Mutational analysis of a minibinder designed against a tRNA nuclease CdiA C-terminal domain-containing protein

The target was a tRNA nuclease CdiA C-terminal domain-containing protein from Cyanophyceae, possibly a single domain of it.

Target sequence: MVNNGTNQTPKQNSANCGSIDESERAFGATERAIAEFLEREGKNVKALAEKTDGGRNPDAEVDGKPTEFKSLDFGATSATVKNQINNSIRRGGQARDIIIDARTSGLIESEAERGLERAKNITRGKIDRVRIIGDRYDITFTDFQ

Starting minibinder sequence: NEKEEKEERYKILMKIMMRILKKLKKLEEKSDTEDEEEYEKLQKKYKKLNKKNKKVIKKLNKVAKELGLPLIQIRDN

Modelled complex:
């Protein structure tokens, strides 16, 4: 894609290009699939190292915001979505954003939405946003209590 | 013949996978509990059964490849 701006805006500084920063640690394969998806959207993704004191870090920062990455196995259902969100909360994670990669899970959009709705009341102010990236759908839910 | 034998093996593995998926779904539905000990027990059962299903899917994929059928992606680790 060639973008020849006539107004002298440098494209090499381009905020439109995403990045993946693995200087603290490398992403695992399922995390990298999410990071690459986000990078293609132009987001800056940083893998966060685990704390040395046994405390939990989020998996990543996405444009500076702490974010948990989840990947669903084939055969996932609405209960799987709810359980993944619940697991994130139970583990004492510090991220208020969760990105769930459901692209190879077979989870259809209506079941993903149902899973988010089922999780609505269990988050008790700990989660701001959950995004589910599925096969030909991409939904974001913010109506958590 | 060999093609028919591979097709029968594919059907058997598919049935096994579907049975395990049904059990996994039941375990996840039961995980909607506030009893912490029960939750942890169900998560351990889920983890073991899910690992078994990934092994079944790997066998299913080998047969599917020989038959020119789509593969099921497995997310290890």
């Amino acid at each position: 894609m060639v973008n020849n701006g006539t107004n002298q805006t440098p494209k090499q500084n381009s905020a439109n290009c995403g990045s993946i920063d693995e200087s603290e640690r490398a992403f695992g394969a399922t995390e990298r699939a999410i990071a690459e998806f986000l990078e293609r959207e132009g987001k800056n993704v940083k893998a966060l190292a685990e704390k040395t004191d046994g405390g939990r870090n989020p998996d990543a920062e996405v444009d500076g915001k702490p974010t948990e990455f989840k990947s669903l196995d084939f055969g996932a259902t609405s209960a799987t979505v709810k359980n993944q969100i619940n697991n994130s909360i139970r583990r004492g994670g510090q991220a208020r954003d969760i990105i769930i990669d459901a692209r190879t899970s077979g989870l259809i959009e209506s079941e993903a939405e149902r899973g988010l709705e089922r999780a609505k009341n269990i988050t008790r102010g700990k989660i701001d946003r959950v995004r589910i990236i599925g096969d030909r759908y991409d939904i974001t839910f913010t109506d958590f209590q | 013949n060999e093609k028919e034998e591979k097709e029968e093996r594919y059907k058997i593995l598919m049935k096994i996978m579907m049975r395990i998926l049904k059990k996994l779904k039941k375990l996840e539905e039961k995980s909607d509990t506030e009893d912490e000990e029960e939750y942890e027990k169900l998560q351990k059962k889920y983890k073991k059964l899910n690992k078994k299903n990934k092994k079944v899917i790997k066998k299913l994929n080998k047969v599917a490849k020989e038959l020119g059928l789509p593969l099921i992606q497995i997310r290890d680790n």

All structures and binding outcomes described here were computed from models of the interface rather than measured.

The first mutant, D32H, replaced a binder loop aspartate that formed a salt bridge with target K82. The modelled interface deteriorated sharply, and the starting design remained the current lead. The mutant could not be placed reliably on the target, so no contacts could be assigned to H32. Histidine is mostly uncharged at neutral pH, and the likely cost was the removal of a negative partner for the lysine.

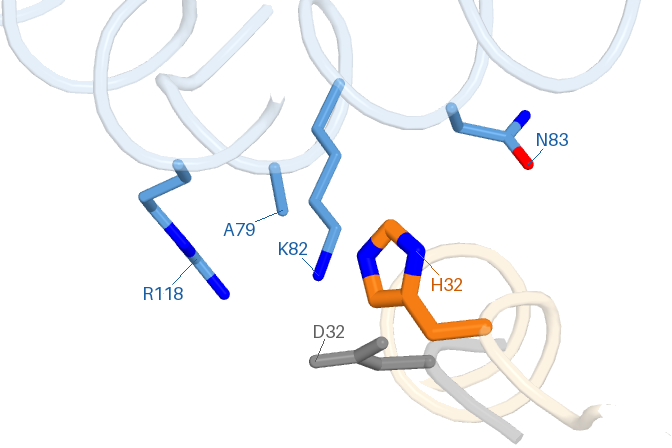
D32H near target A79, K82, N83 and R118, with the old side chain in gray, the new one in orange and target residues in blue. In every panel, a dashed line is a polar contact in that particular model; the text goes by what most predictions agree on, which may be fewer bonds.

Q73V altered a glutamine in the binder's C-terminal loop that rested against target T104. This mutant was expected to be a stronger binder and became the current lead. V73 lay against the same threonine, so the contacts alone did not explain the gain. A short, branched side chain may suit the threonine's methyl group while giving up less freedom of movement than glutamine.

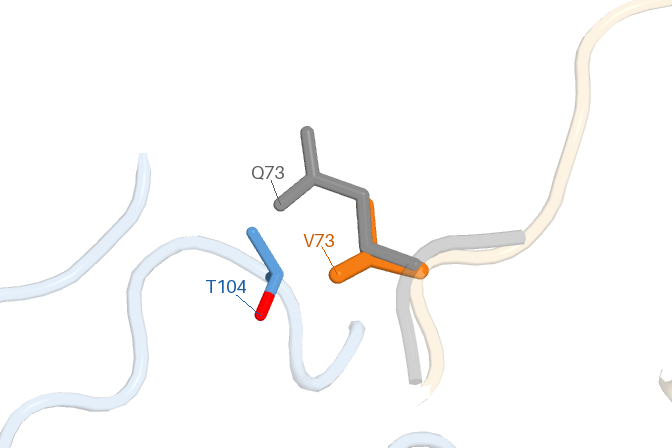
Q73V beside target T104.

In the binder's second helix, E36Y exchanged a glutamate that was paired with target R90. The result was a large predicted loss, and the mutation was discarded. Y36 still lay against R90, and binder E40 gained a salt bridge with target R91, but the ion pair at position 36 was gone. Neither new contact appeared to make up for an acid facing R90.

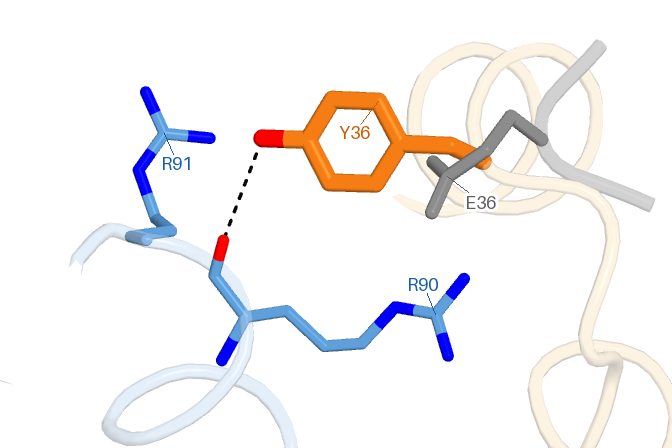
E36Y with target R90 and R91.

E28F fell in the binder's first helix, where the glutamate leaned on and hydrogen-bonded to target T80 and also made a backbone-mediated hydrogen bond with N83. The mutation was predicted to diminish binding severely and was not kept. No trustworthy bound arrangement emerged. A phenyl ring cannot replace a carboxylate's hydrogen bonds, and it may also have been too bulky to sit against this target helix.

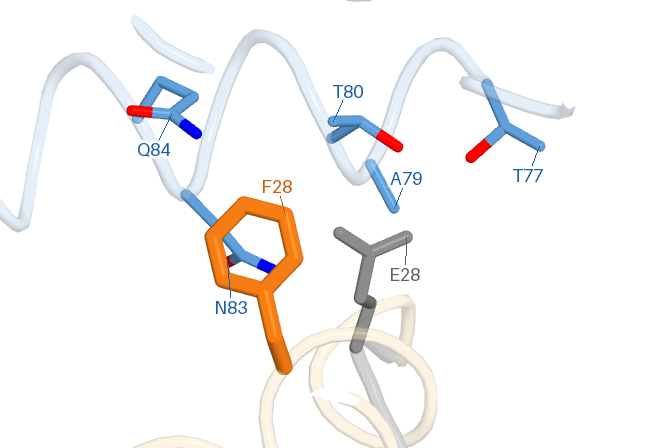
E28F among target T77, A79, T80, N83 and Q84.

R75N changed a C-terminal loop arginine of the binder that, in the current lead, lay against target T30. The modelled interface improved, making Q73V+R75N the current lead. N75 preserved the T30 contact and added a hydrogen bond to the backbone of target L72. The shorter amide probably placed a polar group at a suitable distance from the target's main chain, helping to secure the binder's tail.

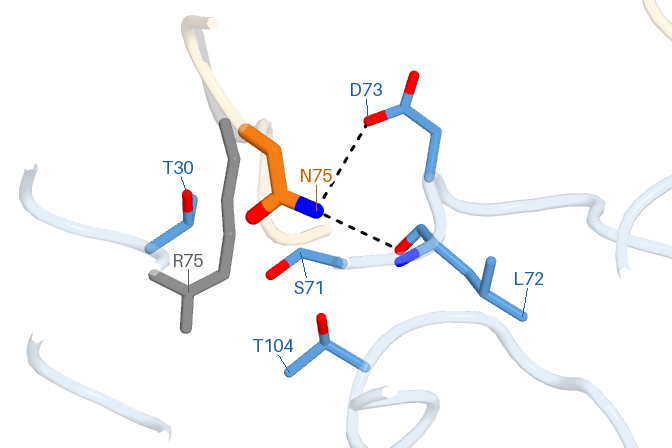
R75N with target T30, S71, L72, D73 and T104.

N50W put tryptophan in place of an asparagine in the binder's second helix that hydrogen-bonded to target D73. The mutant was expected to be a much weaker binder and was set aside. W50 pressed against D73 without that bond. In addition, binder K54 lost its salt bridge with D73, and binder L21 lost contact with target G75. These wider changes suggested that the large indole disturbed the fit around this target loop.

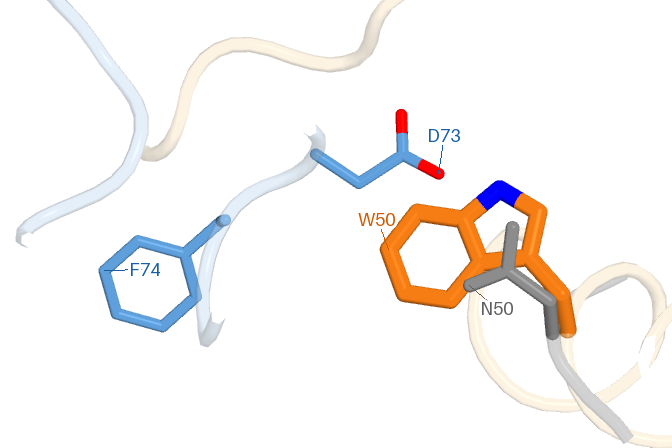
N50W beside target D73 and F74.

Y46N replaced a tyrosine, also in the binder's second helix, that had no persistent contact with the target. A predicted loss followed, so the tyrosine was retained. N46 made no lasting contact either, but the hydrogen bond from binder N50 to target D73 disappeared. Position 46 lies about one helical turn from N50, and the ring may have supported that residue or the local packing of the binder.

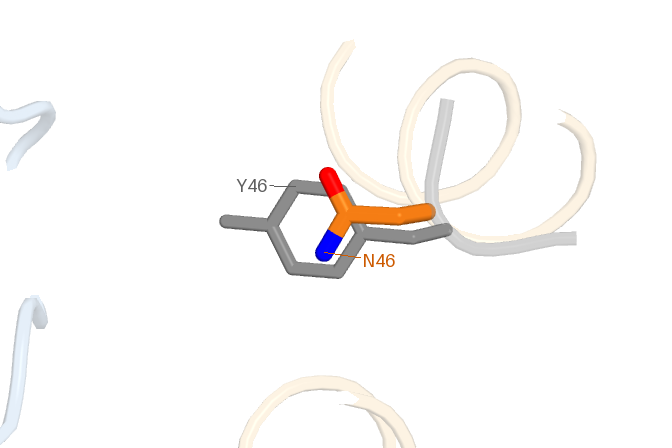
Y46N, with no target residue near enough to be drawn.

The next mutant combined E36D+N50W+N77D. In the current lead, E36 paired with target R90, N50 hydrogen-bonded to target D73, and the terminal N77 only grazed target T30. The combination was predicted to diminish binding, and none of it was carried forward. D36 kept the R90 salt bridge, while D77 settled against target G28 and T30 and hydrogen-bonded to the backbone of A29 and T30. W50 lay on target D73 and F74, and the bridge from binder K54 to D73 was lost again. Given its effect alone, N50W was the likeliest cause. The new contacts of D77 may have softened the loss, although this mutant could not separate the contributions.

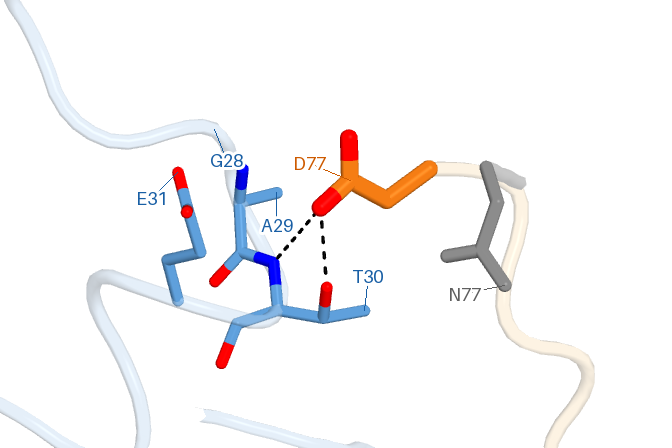
N77D with target G28, A29, T30 and E31.

E29D shortened a glutamate in the binder's first helix that touched target A79 and formed a salt bridge with R118. The modelled interface deteriorated, and the current lead stood. D29 still reached R118 but no longer met A79. Charge alone thus seemed insufficient here, with the extra methylene of glutamate probably supplying useful packing against the alanine.

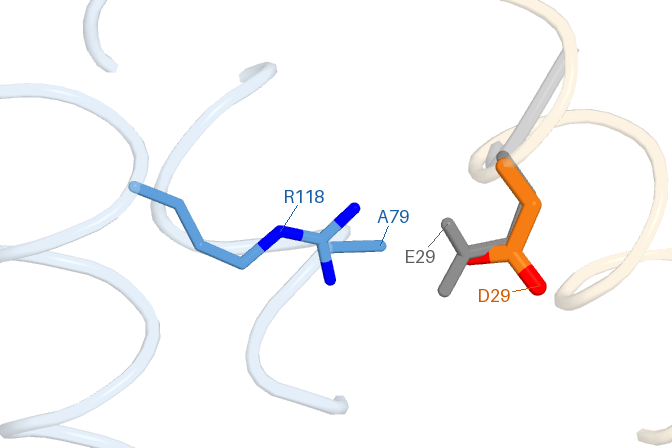
E29D with target A79 and R118.

K52E reversed the charge of a lysine in the binder's second helix that had no regular partner on the target. Predicted binding was essentially unchanged, and the mutation was not adopted. E52 likewise stayed clear of the target, which suggested that the sign of the charge mattered little at this position.

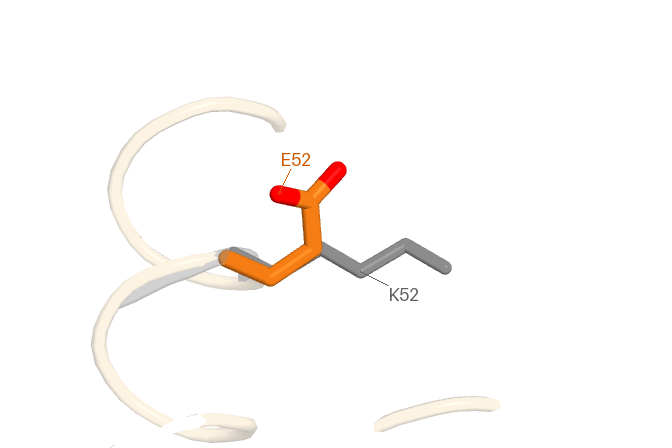
K52E, with no target residue within drawing range.

K11R exchanged one basic residue for another early in the binder's first helix, where the lysine did not consistently touch the target. The mutant was expected to bind about as well as the current lead, which was kept. R11 found no target partner, consistent with a conservative change outside the interface.

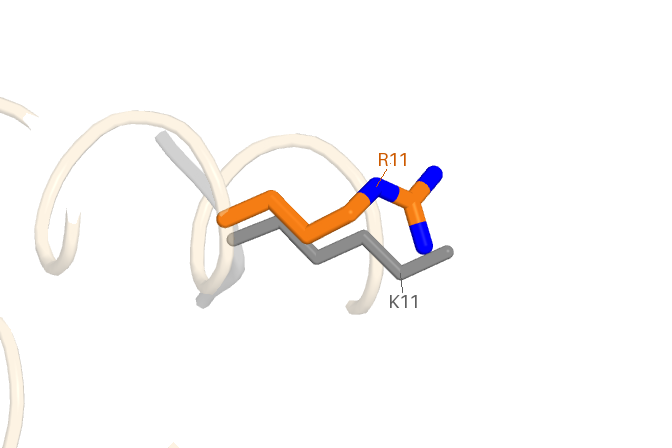
K11R, with no target residue close enough to show.

K58R+I74V+N77D altered one residue in the binder's second helix and two in its C-terminal loop. Neither K58 nor I74 was in sustained contact with the target, and N77 merely brushed target T30. Together the mutations were predicted to boost binding, and all three joined Q73V and R75N in the current lead. None of the new side chains held a stable target contact, not even D77, which had engaged the target backbone in the earlier combination. The contacts therefore left the gain unexplained, and no single mutation could be credited.

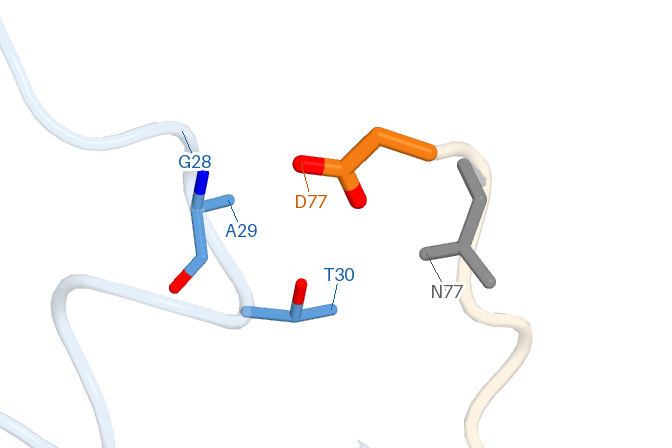
N77D near target G28, A29 and T30.

In L24I+E36D+D76E, only the glutamate at position 36 had an established target contact, its salt bridge with R90. Binder L24, in the first helix, and D76, in the C-terminal loop, had none. The modelled interface held level, and the current lead was not replaced. D36 maintained the bridge, while I24 and E76 remained unengaged. Each substitution preserved the chemical character of its position, which probably accounted for the neutral result.

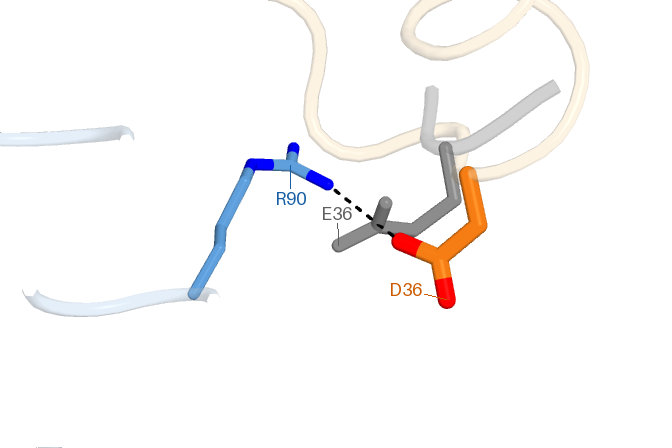
E36D facing target R90.

E36D was then made alone, again shortening the binder acid paired with target R90. There was no appreciable predicted gain or loss, and E36 stayed in the current lead. D36 formed the same salt bridge. Set beside E36Y, this implied that the position needed a negative charge but tolerated either length, perhaps because the flexible arginine could adjust. This differed from position 29, where shortening the acid had sacrificed a packing contact.

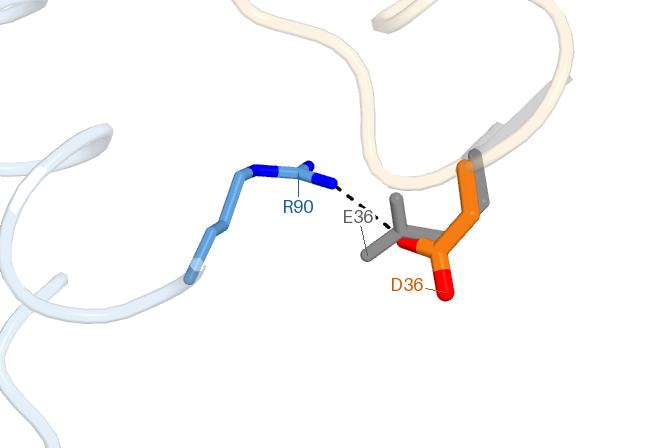
E36D with target R90.

N50W was also introduced into the updated lead, where the asparagine still hydrogen-bonded to target D73. The modelled interface deteriorated markedly, and the mutant was dropped. W50 rested on target D73 and F74, but both the salt bridge from binder K54 and a hydrogen bond from binder N75 to D73 were lost. The aspartate appeared to be the hub of a polar network that the bulky ring disrupted.

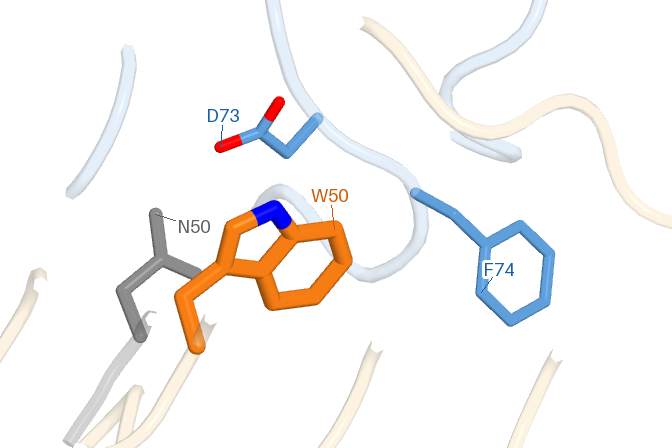
N50W next to target D73 and F74.

K22A+E36D+N50W changed a lysine in the binder's first helix that lacked a lasting target contact, the glutamate paired with target R90, and the asparagine bonded to target D73. This mutant was expected to be a far weaker binder, and the current lead was retained. A22 remained out of contact and D36 kept its salt bridge. W50 lay against D73 and this time hydrogen-bonded to it, yet the bridge from binder K54 was still missing. Every mutant containing W50 had lost that bridge and carried a predicted loss, suggesting that a hydrogen bond at position 50 was not enough if K54 was uncoupled from D73.

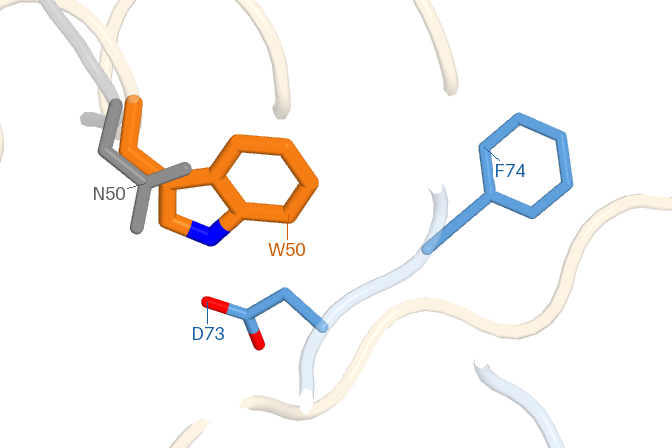
N50W with target D73 and F74.

The best design overall carried K58R+Q73V+I74V+R75N+N77D. It was expected to be a much stronger binder than the starting design, and its interface was modelled with confidence.

Final minibinder sequence: NEKEEKEERYKILMKIMMRILKKLKKLEEKSDTEDEEEYEKLQKKYKKLNKKNKKVIRKLNKVAKELGLPLIVVNDD

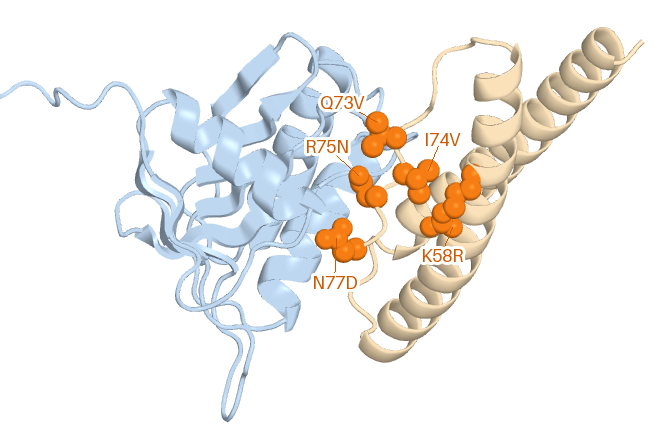
The final complex, with the target in pale blue, the binder in pale orange and the side chains that differ from the start as orange spheres.

Taken together, the predictions favored a binder that met the target's basic residues with acids: D32 for K82, glutamate or aspartate at position 36 for R90, and E29 for R118, where the longer glutamate was preferred. Binder E28 provided packing against target A79 and T80 and a hydrogen bond to T80. Target D73 was best served by compact amides at binder positions 50 and 75 together with the positive charge of K54. N75 also reached target T30 and the backbone of L72, and valine at binder position 73 was favored over glutamine against T104.

The rest of the modelled interface was not probed by mutation. Binder M17, L21 and I72 gave hydrophobic cover to target F74, L21 also met G75, and binder K25 lay against target T77. Binder T33 and Y39 engaged target R90, with Y39 also hydrogen-bonding to N87. The predictions argued against putting uncharged rings in place of the polar residues at binder positions 28, 32, 36 and 50, against shortening E29, and against exchanging Y46 for a small polar residue, even though that tyrosine made no persistent contact with the target.